# Refining a minibinder against ubiquitin-like-specific protease 1A

The target, ubiquitin-like-specific protease 1A from Apostasia shenzhenica (possibly just one domain of it), poses a mixed chemical problem. Its site combines a strand whose backbone offers hydrogen bonds, helices lined with hydrophobic side chains, and a rim of charged residues. A binder has to pair with the first, cover the second and accommodate the third.

Our 68-residue starting design lays its first strand along target Phe25 to His31 and sets two helices against the hydrophobic surface. Each round makes replacements in the baseline, the best design so far, and is compared with it. Every structure and outcome here is computed, and nothing has been measured.

Target sequence: MKSWKSKSLFYLKDISEASIAAADFLMAPIHNKSHWTLLVCELKSKNWIIYDSIPGQPHKGIVRQLIMALHKECIPFQKLNTKAWSLVSPDVLPRQSNNDDCGIFVIKYMKHLLNCSDSESEWMWRDYLHWQSEMNLFRAEIAYDLIKFGQKLV

Starting binder: EEVRFRTVALALFTRNGKDPITTIFVSEEDETDVPFTEVDDPSLTGEEKLLMVFRTMAEVSGWESFFS

Modelled complex:
């Protein structure tokens, strides 16, 4: 059985200043102890957001380690002083009620953030609190999309 | 046993996903010094780059585990 190692995963020499200046979001799915979360940097508003589908208080220490590694290894982030930006979590967020669906929630968070208009940010999540009840549907849809994508590439 | 975390990708996106810039990090589990590498494939749409991120997540968890 393979074990994951914690160092060296953050060697980031290829992120350019031009790419950072052009972007609205940096998104990083995080896998820790069989649990997926999503770290998002809102580059224009200068904040970090952690999305965790499990209710409660996620340990922000891992997230801060990634933020610090990005700052340490990425000159554009040093120039922007990104380690000093706030780290917040949404109060209103669709949450899982089991231990099995965190990866699908992260996928849904990413897709929603990329498709949501900026005019209704305070309402962003309120209409989606039922997502746990639809996880079998979402899982099937995502699997189909990945299979179709793999067939296209053959 | 070490406490571990892993990010599977760093993805830079424009709003609404029309012209996403995606940096996908793929690290072999036994090769910890592999750098993040930008995926620079002009044949991929932004939606397809996003699917690459999702595929990588499924591979890390195991396909059966991720989708069952």
């Amino acid at each position: 059985m393979k074990s994951w190692k914690s160092k060296s995963l953050f060697y980031l020499k290829d992120i350019s200043e031009a790419s950072i200046a052009a972007a609205d979001f940096l998104m990083a799915p995080i896998h820790n102890k069989s649990h997926w979360t999503l770290l998002v940097c809102e580059l224009k508003s200068k904040n970090w957001i952690i999305y965790d589908s499990i209710p409660g208080q996620p340990h922000k220490g891992i997230v801060r380690q990634l933020i610090m590694a990005l700052h340490k290894e990425c000159i554009p982030f040093q120039k922007l002083n990104t380690k000093a930006w706030s780290l917040v979590s949404p109060d209103v967020l669709p949450r899982q009620s089991n231990n099995d669906d965190c990866g699908i929630f992260v996928i849904k968070y990413m897709k929603h953030l990329l498709n949501c208009s900026d005019s209704e940010s305070e309402w962003m999540w309120r209409d989606y609190l039922h997502w746990q009840s639809e996880m079998n549907l979402f899982r099937a849809e995502i699997a189909y999309d990945l299979i179709k994508f793999g067939q296209k590439l053959v | 046993e070490e406490v571990r975390f892993r990010t599977v990708a760093l993805a830079l996106f424009t709003r609404n996903g029309k012209d996403p810039i995606t940096t996908i990090f793929v690290s072999e589990e036994d090769e910890t010094d592999v750098p993040f590498t930008e995926v620079d494939d002009p044949s991929l749409t932004g939606e397809e780059k996003l699917l690459m991120v999702f595929r990588t997540m499924a591979e890390v968890s195991g396909w059966e585990s991720f989708f069952s």

## Round 1: Val3Ile

Binder Val3, in a loop, only grazes target Asn32. With the replacement, predicted affinity is essentially unchanged. Ile3 rests against target Gln65, while binder Phe36 loses target Leu12, so the changes may offset each other. The baseline stays.

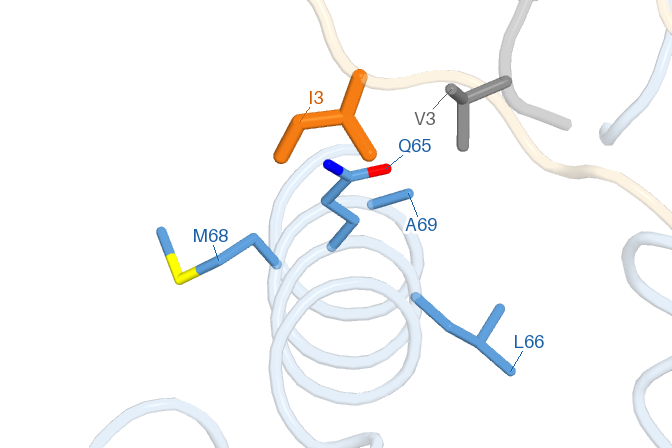
Val3Ile near target Gln65 and Leu66, with the old binder laid onto the new pose; in close-ups the old side chain is gray, the new one orange and target residues blue. Throughout, dashed lines are the polar contacts of just the one model drawn; the text follows the consensus of the predictions, so the two can differ.

## Round 2: Asn16Gln + Phe36Leu + Phe54Asn

Binder Asn16 has no lasting contact, Phe36 touches target Leu12, and Phe54, in the first helix, covers target Ile107, Met110 and Lys111. The variant ranks about level and is set aside. Asn54 keeps only target Ile107, and Gln16 and Leu36 make glancing contacts. Binder Leu50 moves onto target Met110, perhaps compensating for the missing ring.

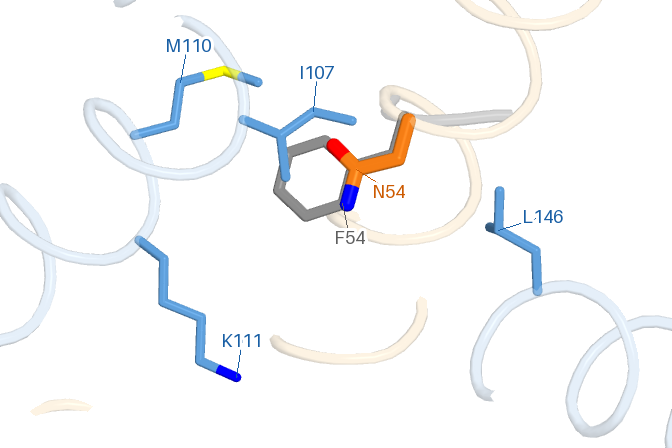
Phe54Asn beside target Ile107, Met110 and Lys111.

## Round 3: Leu12Thr + Lys18Arg + Thr23Leu

Binder Leu12, on the first strand, sits against target Ser19, Ile20, Ala23 and Leu26. Lys18, in a loop, and Thr23, on the second strand, have no stable contacts. The result is a large predicted gain, and this becomes the baseline.

The pose shifts. Thr12 leaves the interface, while Leu23 meets target Leu12, Ile15 and Leu26 and pairs its backbone with target Met27. Arg18 lies against target Phe25 and Leu114 and hydrogen-bonds to the backbone of target Leu113 and Cys116, a role suited to its flat, donor-rich guanidinium group. The second strand appears to take over pairing from the first, though no single replacement can be credited.

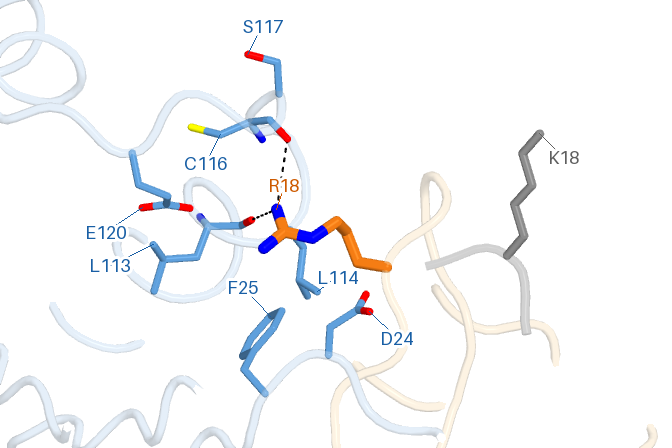
Lys18Arg among target Asp24, Phe25, Leu113, Leu114 and Cys116, with the old binder laid onto the new pose.

## Round 4: Arg6Val + Val34Trp + Phe36Asn

Binder Arg6 touches target Ser8, Phe36 touches target Tyr11, and Val34 has no regular partner. The modelled interaction gets much weaker, so the baseline holds. Val6 pairs with the backbone of target His31, Asn36 hydrogen-bonds to target Tyr11, and Trp34 finds nothing. First-strand contacts return as Arg18 loses target Phe25, suggesting a slide back toward the starting arrangement.

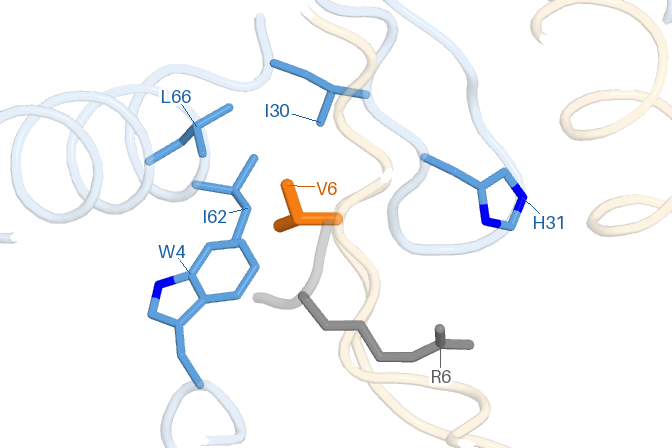
Arg6Val near target Trp4, His31 and Ile62, with the old binder laid onto the new pose.

## Round 5: Arg6Phe + Phe13Met + Leu51Lys

Binder Arg6 contacts target Ser8, Phe13 contacts target Leu114, and helical Leu51 lies on target Leu146 and Phe149. This combination ranks far worse and is dropped. Phe6 makes little contact, Met13 pairs with the backbone of target Asp24 and Phe25, and binder Asp19 loses its pairing there as the pose shifts. Lys51 keeps leucine's partners, but a charge on that hydrophobic patch may be costly.

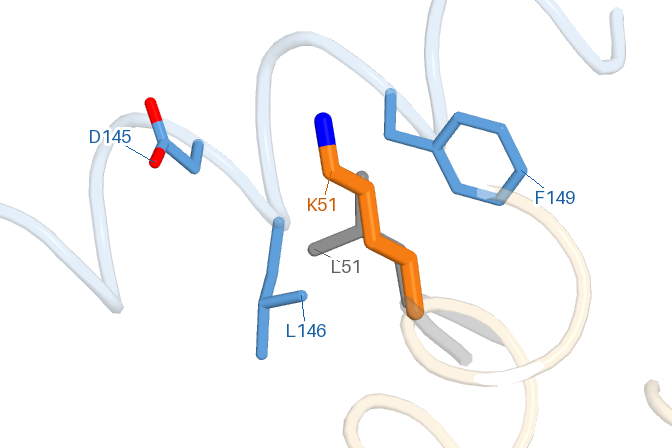
Leu51Lys beside target Asp145, Leu146 and Phe149.

## Round 6: Val3Ala + Phe36Trp + Leu50Val

Binder Val3 touches target Ile62 and Gln65, Phe36 touches target Tyr11, and Leu50 meets target Leu114. Predicted affinity is much lower, and the baseline remains. Trp36 keeps its partner, Ala3 loses target Ile62, and Val50 turns to target Ile107 and Lys111. Arg18 also loses target Leu114 and Cys116, so shortening position 50 may unsettle the neighboring loop.

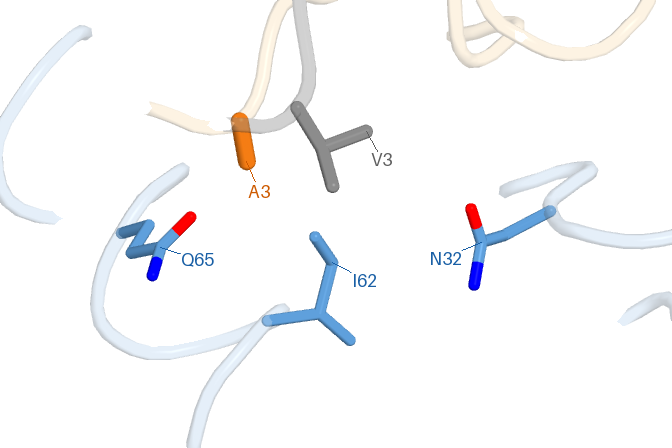
Val3Ala near target Asn32, Ile62 and Gln65.

## Round 7: Arg15Leu

Binder Arg15, in a loop, hydrogen-bonds to target Asn115. The replacement is computed to be favorable and is carried forward. Leu15 merely brushes target Leu114, while binder Phe54 gains target Leu146. These contacts do not clearly explain the result, though removing a positive charge near target Lys111 might help.

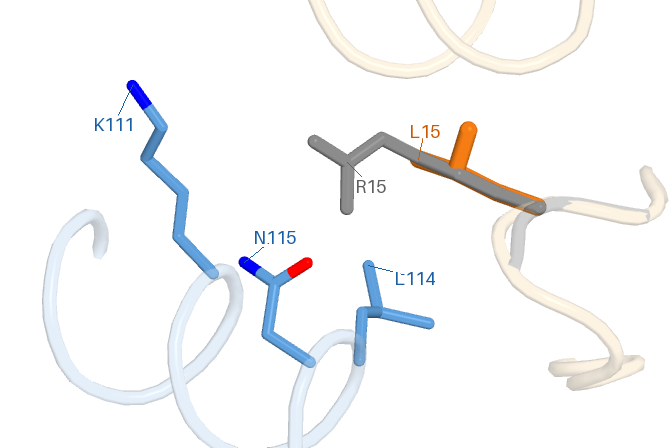
Arg15Leu near target Lys111, Leu114 and Asn115.

## Round 8: Thr22Val + Glu29Asp + Arg55Ser

Binder Thr22 rests on target Met27, Glu29 forms a salt bridge with target Lys33, and Arg55 skims target Leu146 and Leu153. The ranking hardly moves, leaving the baseline in place. Val22 adds target Met110, Ser55 stays marginal, and the shorter Asp29 loses the bridge. Added packing may balance lost charge pairing, or neither may matter much.

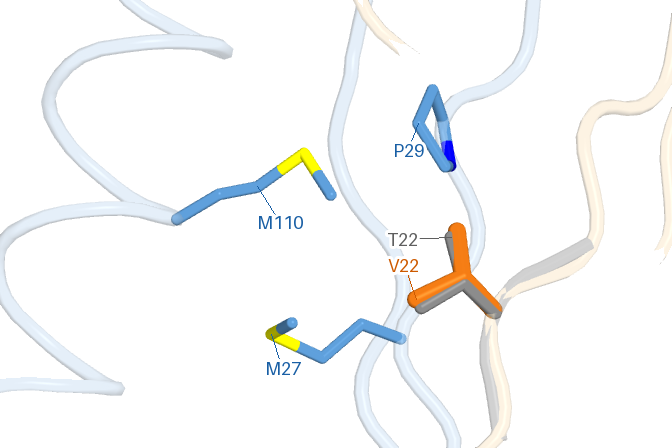
Thr22Val beside target Met27, Pro29 and Met110.

## Round 9: Glu29Ser

This round isolates binder Glu29, the loop partner of target Lys33. There is no clear predicted gain or loss, and the baseline stays. Ser29 gives up the salt bridge and only grazes target Asn32. The bridge probably contributes little, as is common where water competes for both charges.

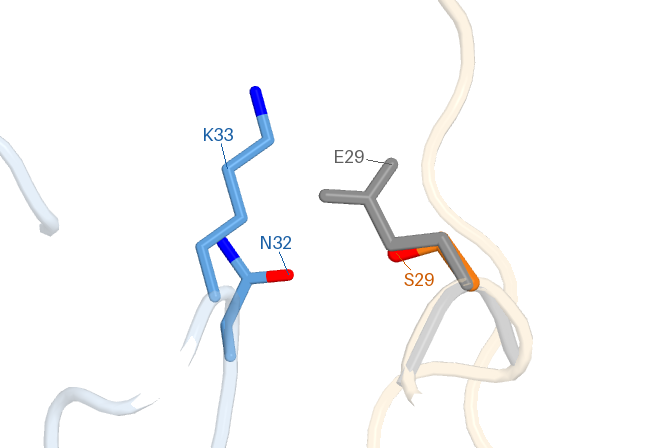
Glu29Ser near target Asn32 and Lys33.

## Round 10: Phe25Ile + Phe36Ile + Phe67Tyr

Binder Phe25, on the second strand, fits among target Leu12, Ala28, Leu66 and Leu70. Phe36 now has no stable contact, and Phe67, in the second helix, meets target Ile104, Ile142, Ala143 and Leu146. The variant ranks worse and is discarded.

Ile25 preserves backbone pairing but packs only against target Leu66. Ile36 touches target Tyr11, and Tyr67 trades target Ile104 for Arg139. An underfilled pocket at binder position 25 is a plausible cause, though it is not isolated.

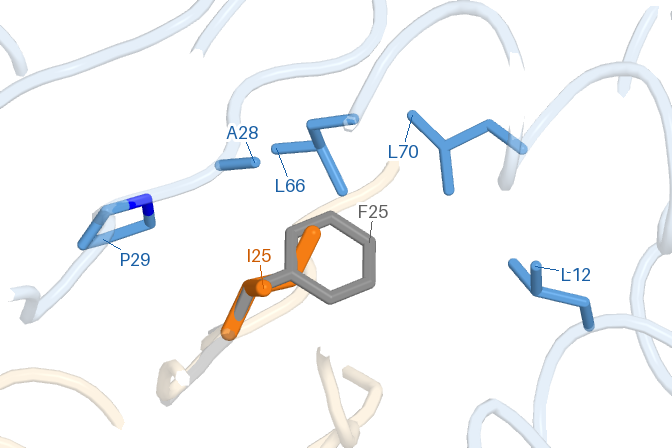
Phe25Ile among target Leu12, Ala28, Leu66 and Leu70.

## Round 11: Glu2Leu + Thr7Trp + Pro35Tyr

Binder Glu2 and Thr7 lightly touch target Gln65 and Leu12 respectively, and Pro35 has no regular partner. A large predicted loss follows, so the baseline stands. Leu2 finds nothing, while Trp7 and Tyr35 pair with the backbone of target Lys5 to Lys7. Binder Asp30 loses target His31, suggesting that the new contacts come at the established interface's expense.

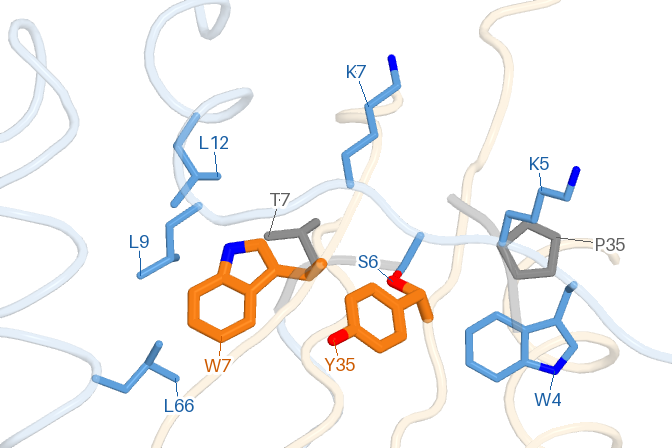
Thr7Trp + Pro35Tyr near target Lys5, Ser6, Lys7, Leu9 and Leu12.

## Round 12: Glu1His + Leu23Trp + Glu28Val

The backbone of binder Glu1 hydrogen-bonds to target Gln65, Leu23 lies on target Ile15 and Leu26, and Glu28 is unengaged. Predicted affinity stays about the same, as does the baseline. His1 and Val28 make no lasting contact. Trp23 keeps backbone pairing and reaches target Leu12, Leu70 and Phe77 but leaves Leu26, so this spot seems to accept bulk without clearly rewarding it.

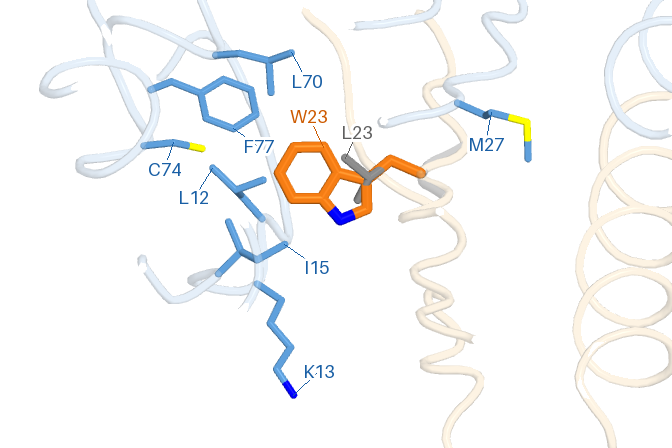
Leu23Trp among target Leu12, Ile15, Leu70 and Phe77.

## Round 13: Glu48Ala

Binder Glu48, in the first helix, leans on target Phe149 and forms a salt bridge with target Lys152. The replacement is computed to be neutral and is not kept. Ala48 retains the packing without the bridge, which suggests another dispensable charge pair.

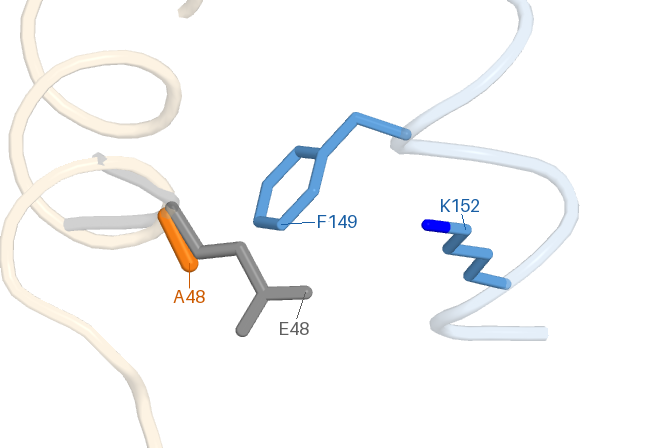
Glu48Ala beside target Phe149 and Lys152.

## Round 14: Pro35Glu

Binder Pro35 sits in a loop without steady target contact. The modelled interaction gets weaker, and the baseline is retained. Glu35 has no partner either, yet the pose shifts and binder Asp19 loses its hydrogen bonds to target Asp24. Proline restricts the backbone and may help hold the binder's shape, which would also fit round 11.

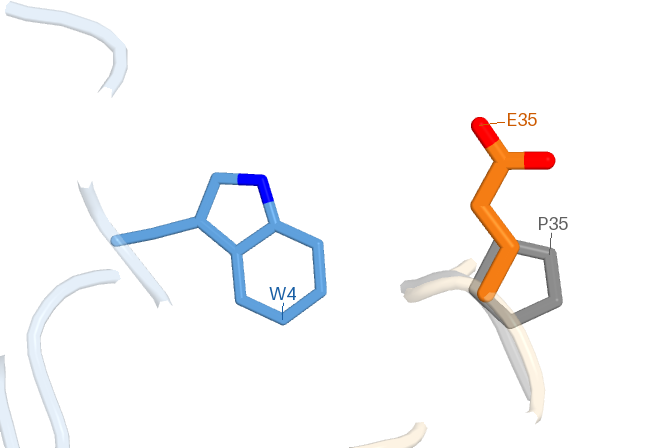
Pro35Glu near target Trp4.

## Round 15: Leu44Phe

Binder Leu44, in a loop, touches target Phe149. The variant ranks alongside the baseline without displacing it. Phe44 keeps that contact and adds target Leu153, but extra hydrophobic surface at this edge apparently brings little.

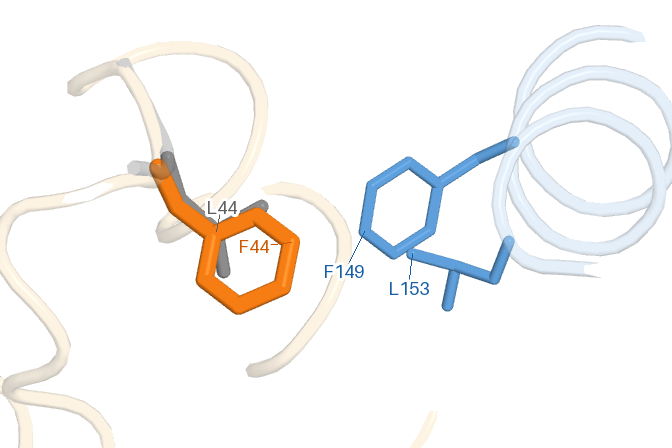
Leu44Phe beside target Phe149 and Leu153.

## Round 16: Glu2Leu + Arg6Phe + Val60Ser

Binder Glu2 skims target Gln65, Arg6 now lacks a steady contact, and helical Val60 rests on target His31 and Trp36. The set is computed to be strongly unfavorable and is dropped. Leu2 and Phe6 contribute almost no contact, Ser60 loses target His31, and Arg18 loses its salt bridges to target Asp24 and Asp118. Thinner packing may matter, but replacements of Glu2 and Arg6 also accompanied earlier predicted losses.

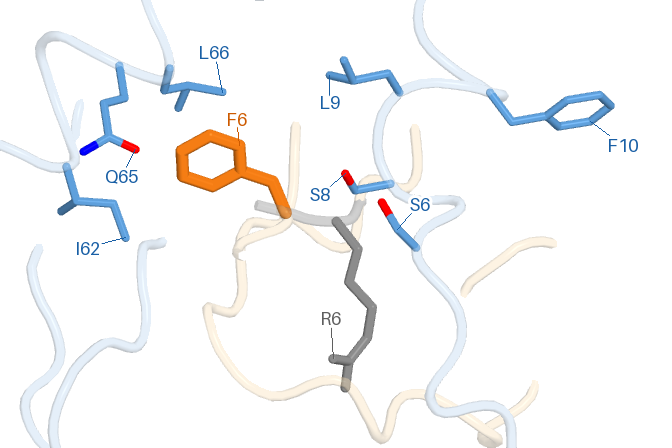
Arg6Phe near target Ser8, Leu9 and Phe10.

## Round 17: Phe5Val + Asp19Trp + Phe66Asn

Binder Phe5 meets target Ile30, Ile62 and Leu66. Asp19 hydrogen-bonds to target Asp24 despite their like charges, and Phe66 covers target Trp36, Gly103, Ile104 and Ile107. Predicted affinity is far lower, and the baseline holds.

In the shifted pose, Trp19 keeps the hydrogen bonds and adds target Ala22 and Ala23. However, Val5 retains only target Ile62, and Asn66 leaves its hydrophobic patch. Losing both rings probably outweighs any relief of charge repulsion.

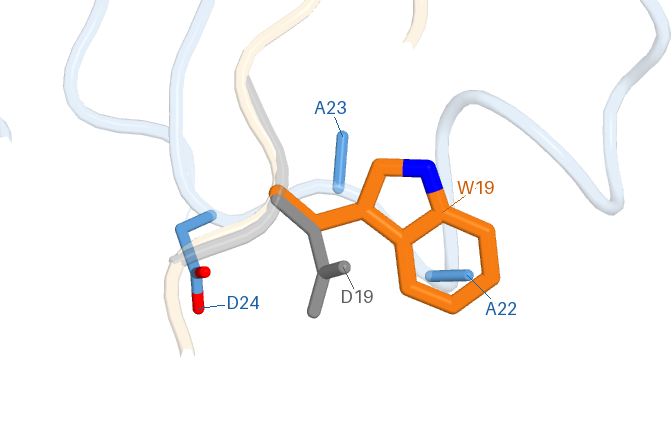
Asp19Trp beside target Ala22, Ala23 and Asp24.

## Round 18: Arg18Ala + Thr22Glu + Phe67Val

Binder Arg18 bridges target Asp24 and Asp118, alongside its packing and backbone bonds. Thr22 rests on target Met27, and Phe67 covers the patch around target Ile142. This design ranks far worse and is not adopted. The pose is different: Ala18 has no stable contact, and Glu22 and Val67 scarcely reach the target. Removing likely anchors while placing a charge beside methionine could explain it, though the effects cannot be separated.

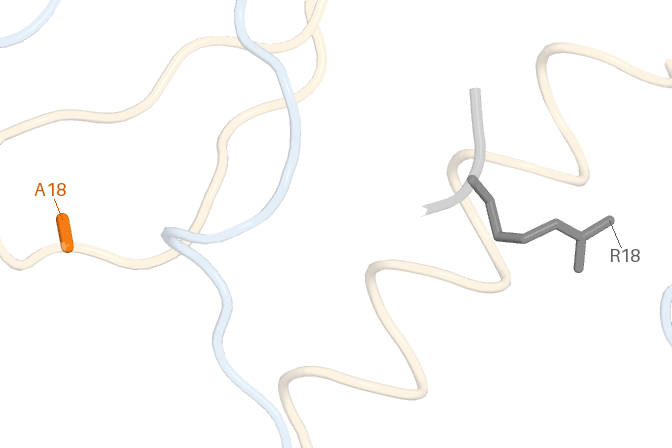
Arg18Ala, with the old binder laid onto the new pose.

## What the predictions favor

The best design is the baseline from round 7, carrying Leu12Thr + Arg15Leu + Lys18Arg + Thr23Leu. It ranks far better than the start, and its interface is predicted with confidence.

Final binder: EEVRFRTVALATFTLNGRDPITLIFVSEEDETDVPFTEVDDPSLTGEEKLLMVFRTMAEVSGWESFFS

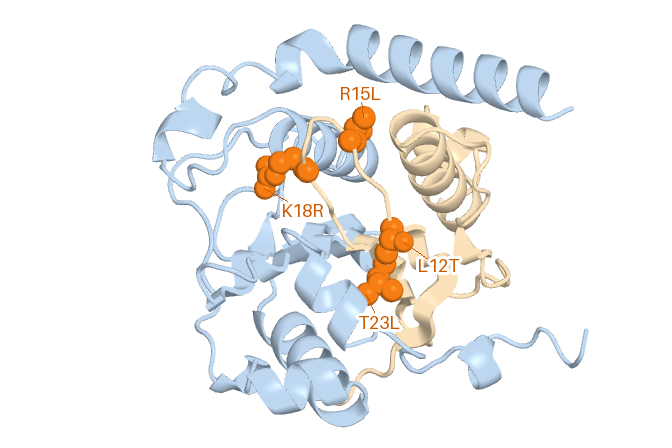
The final complex, with the target pale blue, the binder pale orange and side chains that differ from the start as orange spheres.

The predictions favor a binder whose second strand, positions 21 to 27, pairs with target Phe25 to His31. That strand presents hydrophobic side chains: isoleucine at 21, leucine or tryptophan at 23 and phenylalanine at 25. Arginine at binder position 18 suits the acidic residues and backbone carbonyls nearby, while leucine is preferred to arginine at 15.

Binder Phe5 covers target Ile30, Ile62 and Leu66, and binder Leu50, Leu51, Phe54, Met57, Val60, Phe66 and Phe67 cover the surface around target Trp36, Ile107, Leu114 and Leu146. Shrinking these or making them polar generally accompanies predicted losses, although the evidence comes from combined replacements and Phe54Asn was tolerated in the starting design.

The salt bridges from binder positions 29 and 48 appear optional, and extra bulk at 44 brings no predicted gain. The models argue for keeping binder Pro35, treating Arg6 with caution, and avoiding new contacts that pull the second strand from its pairing.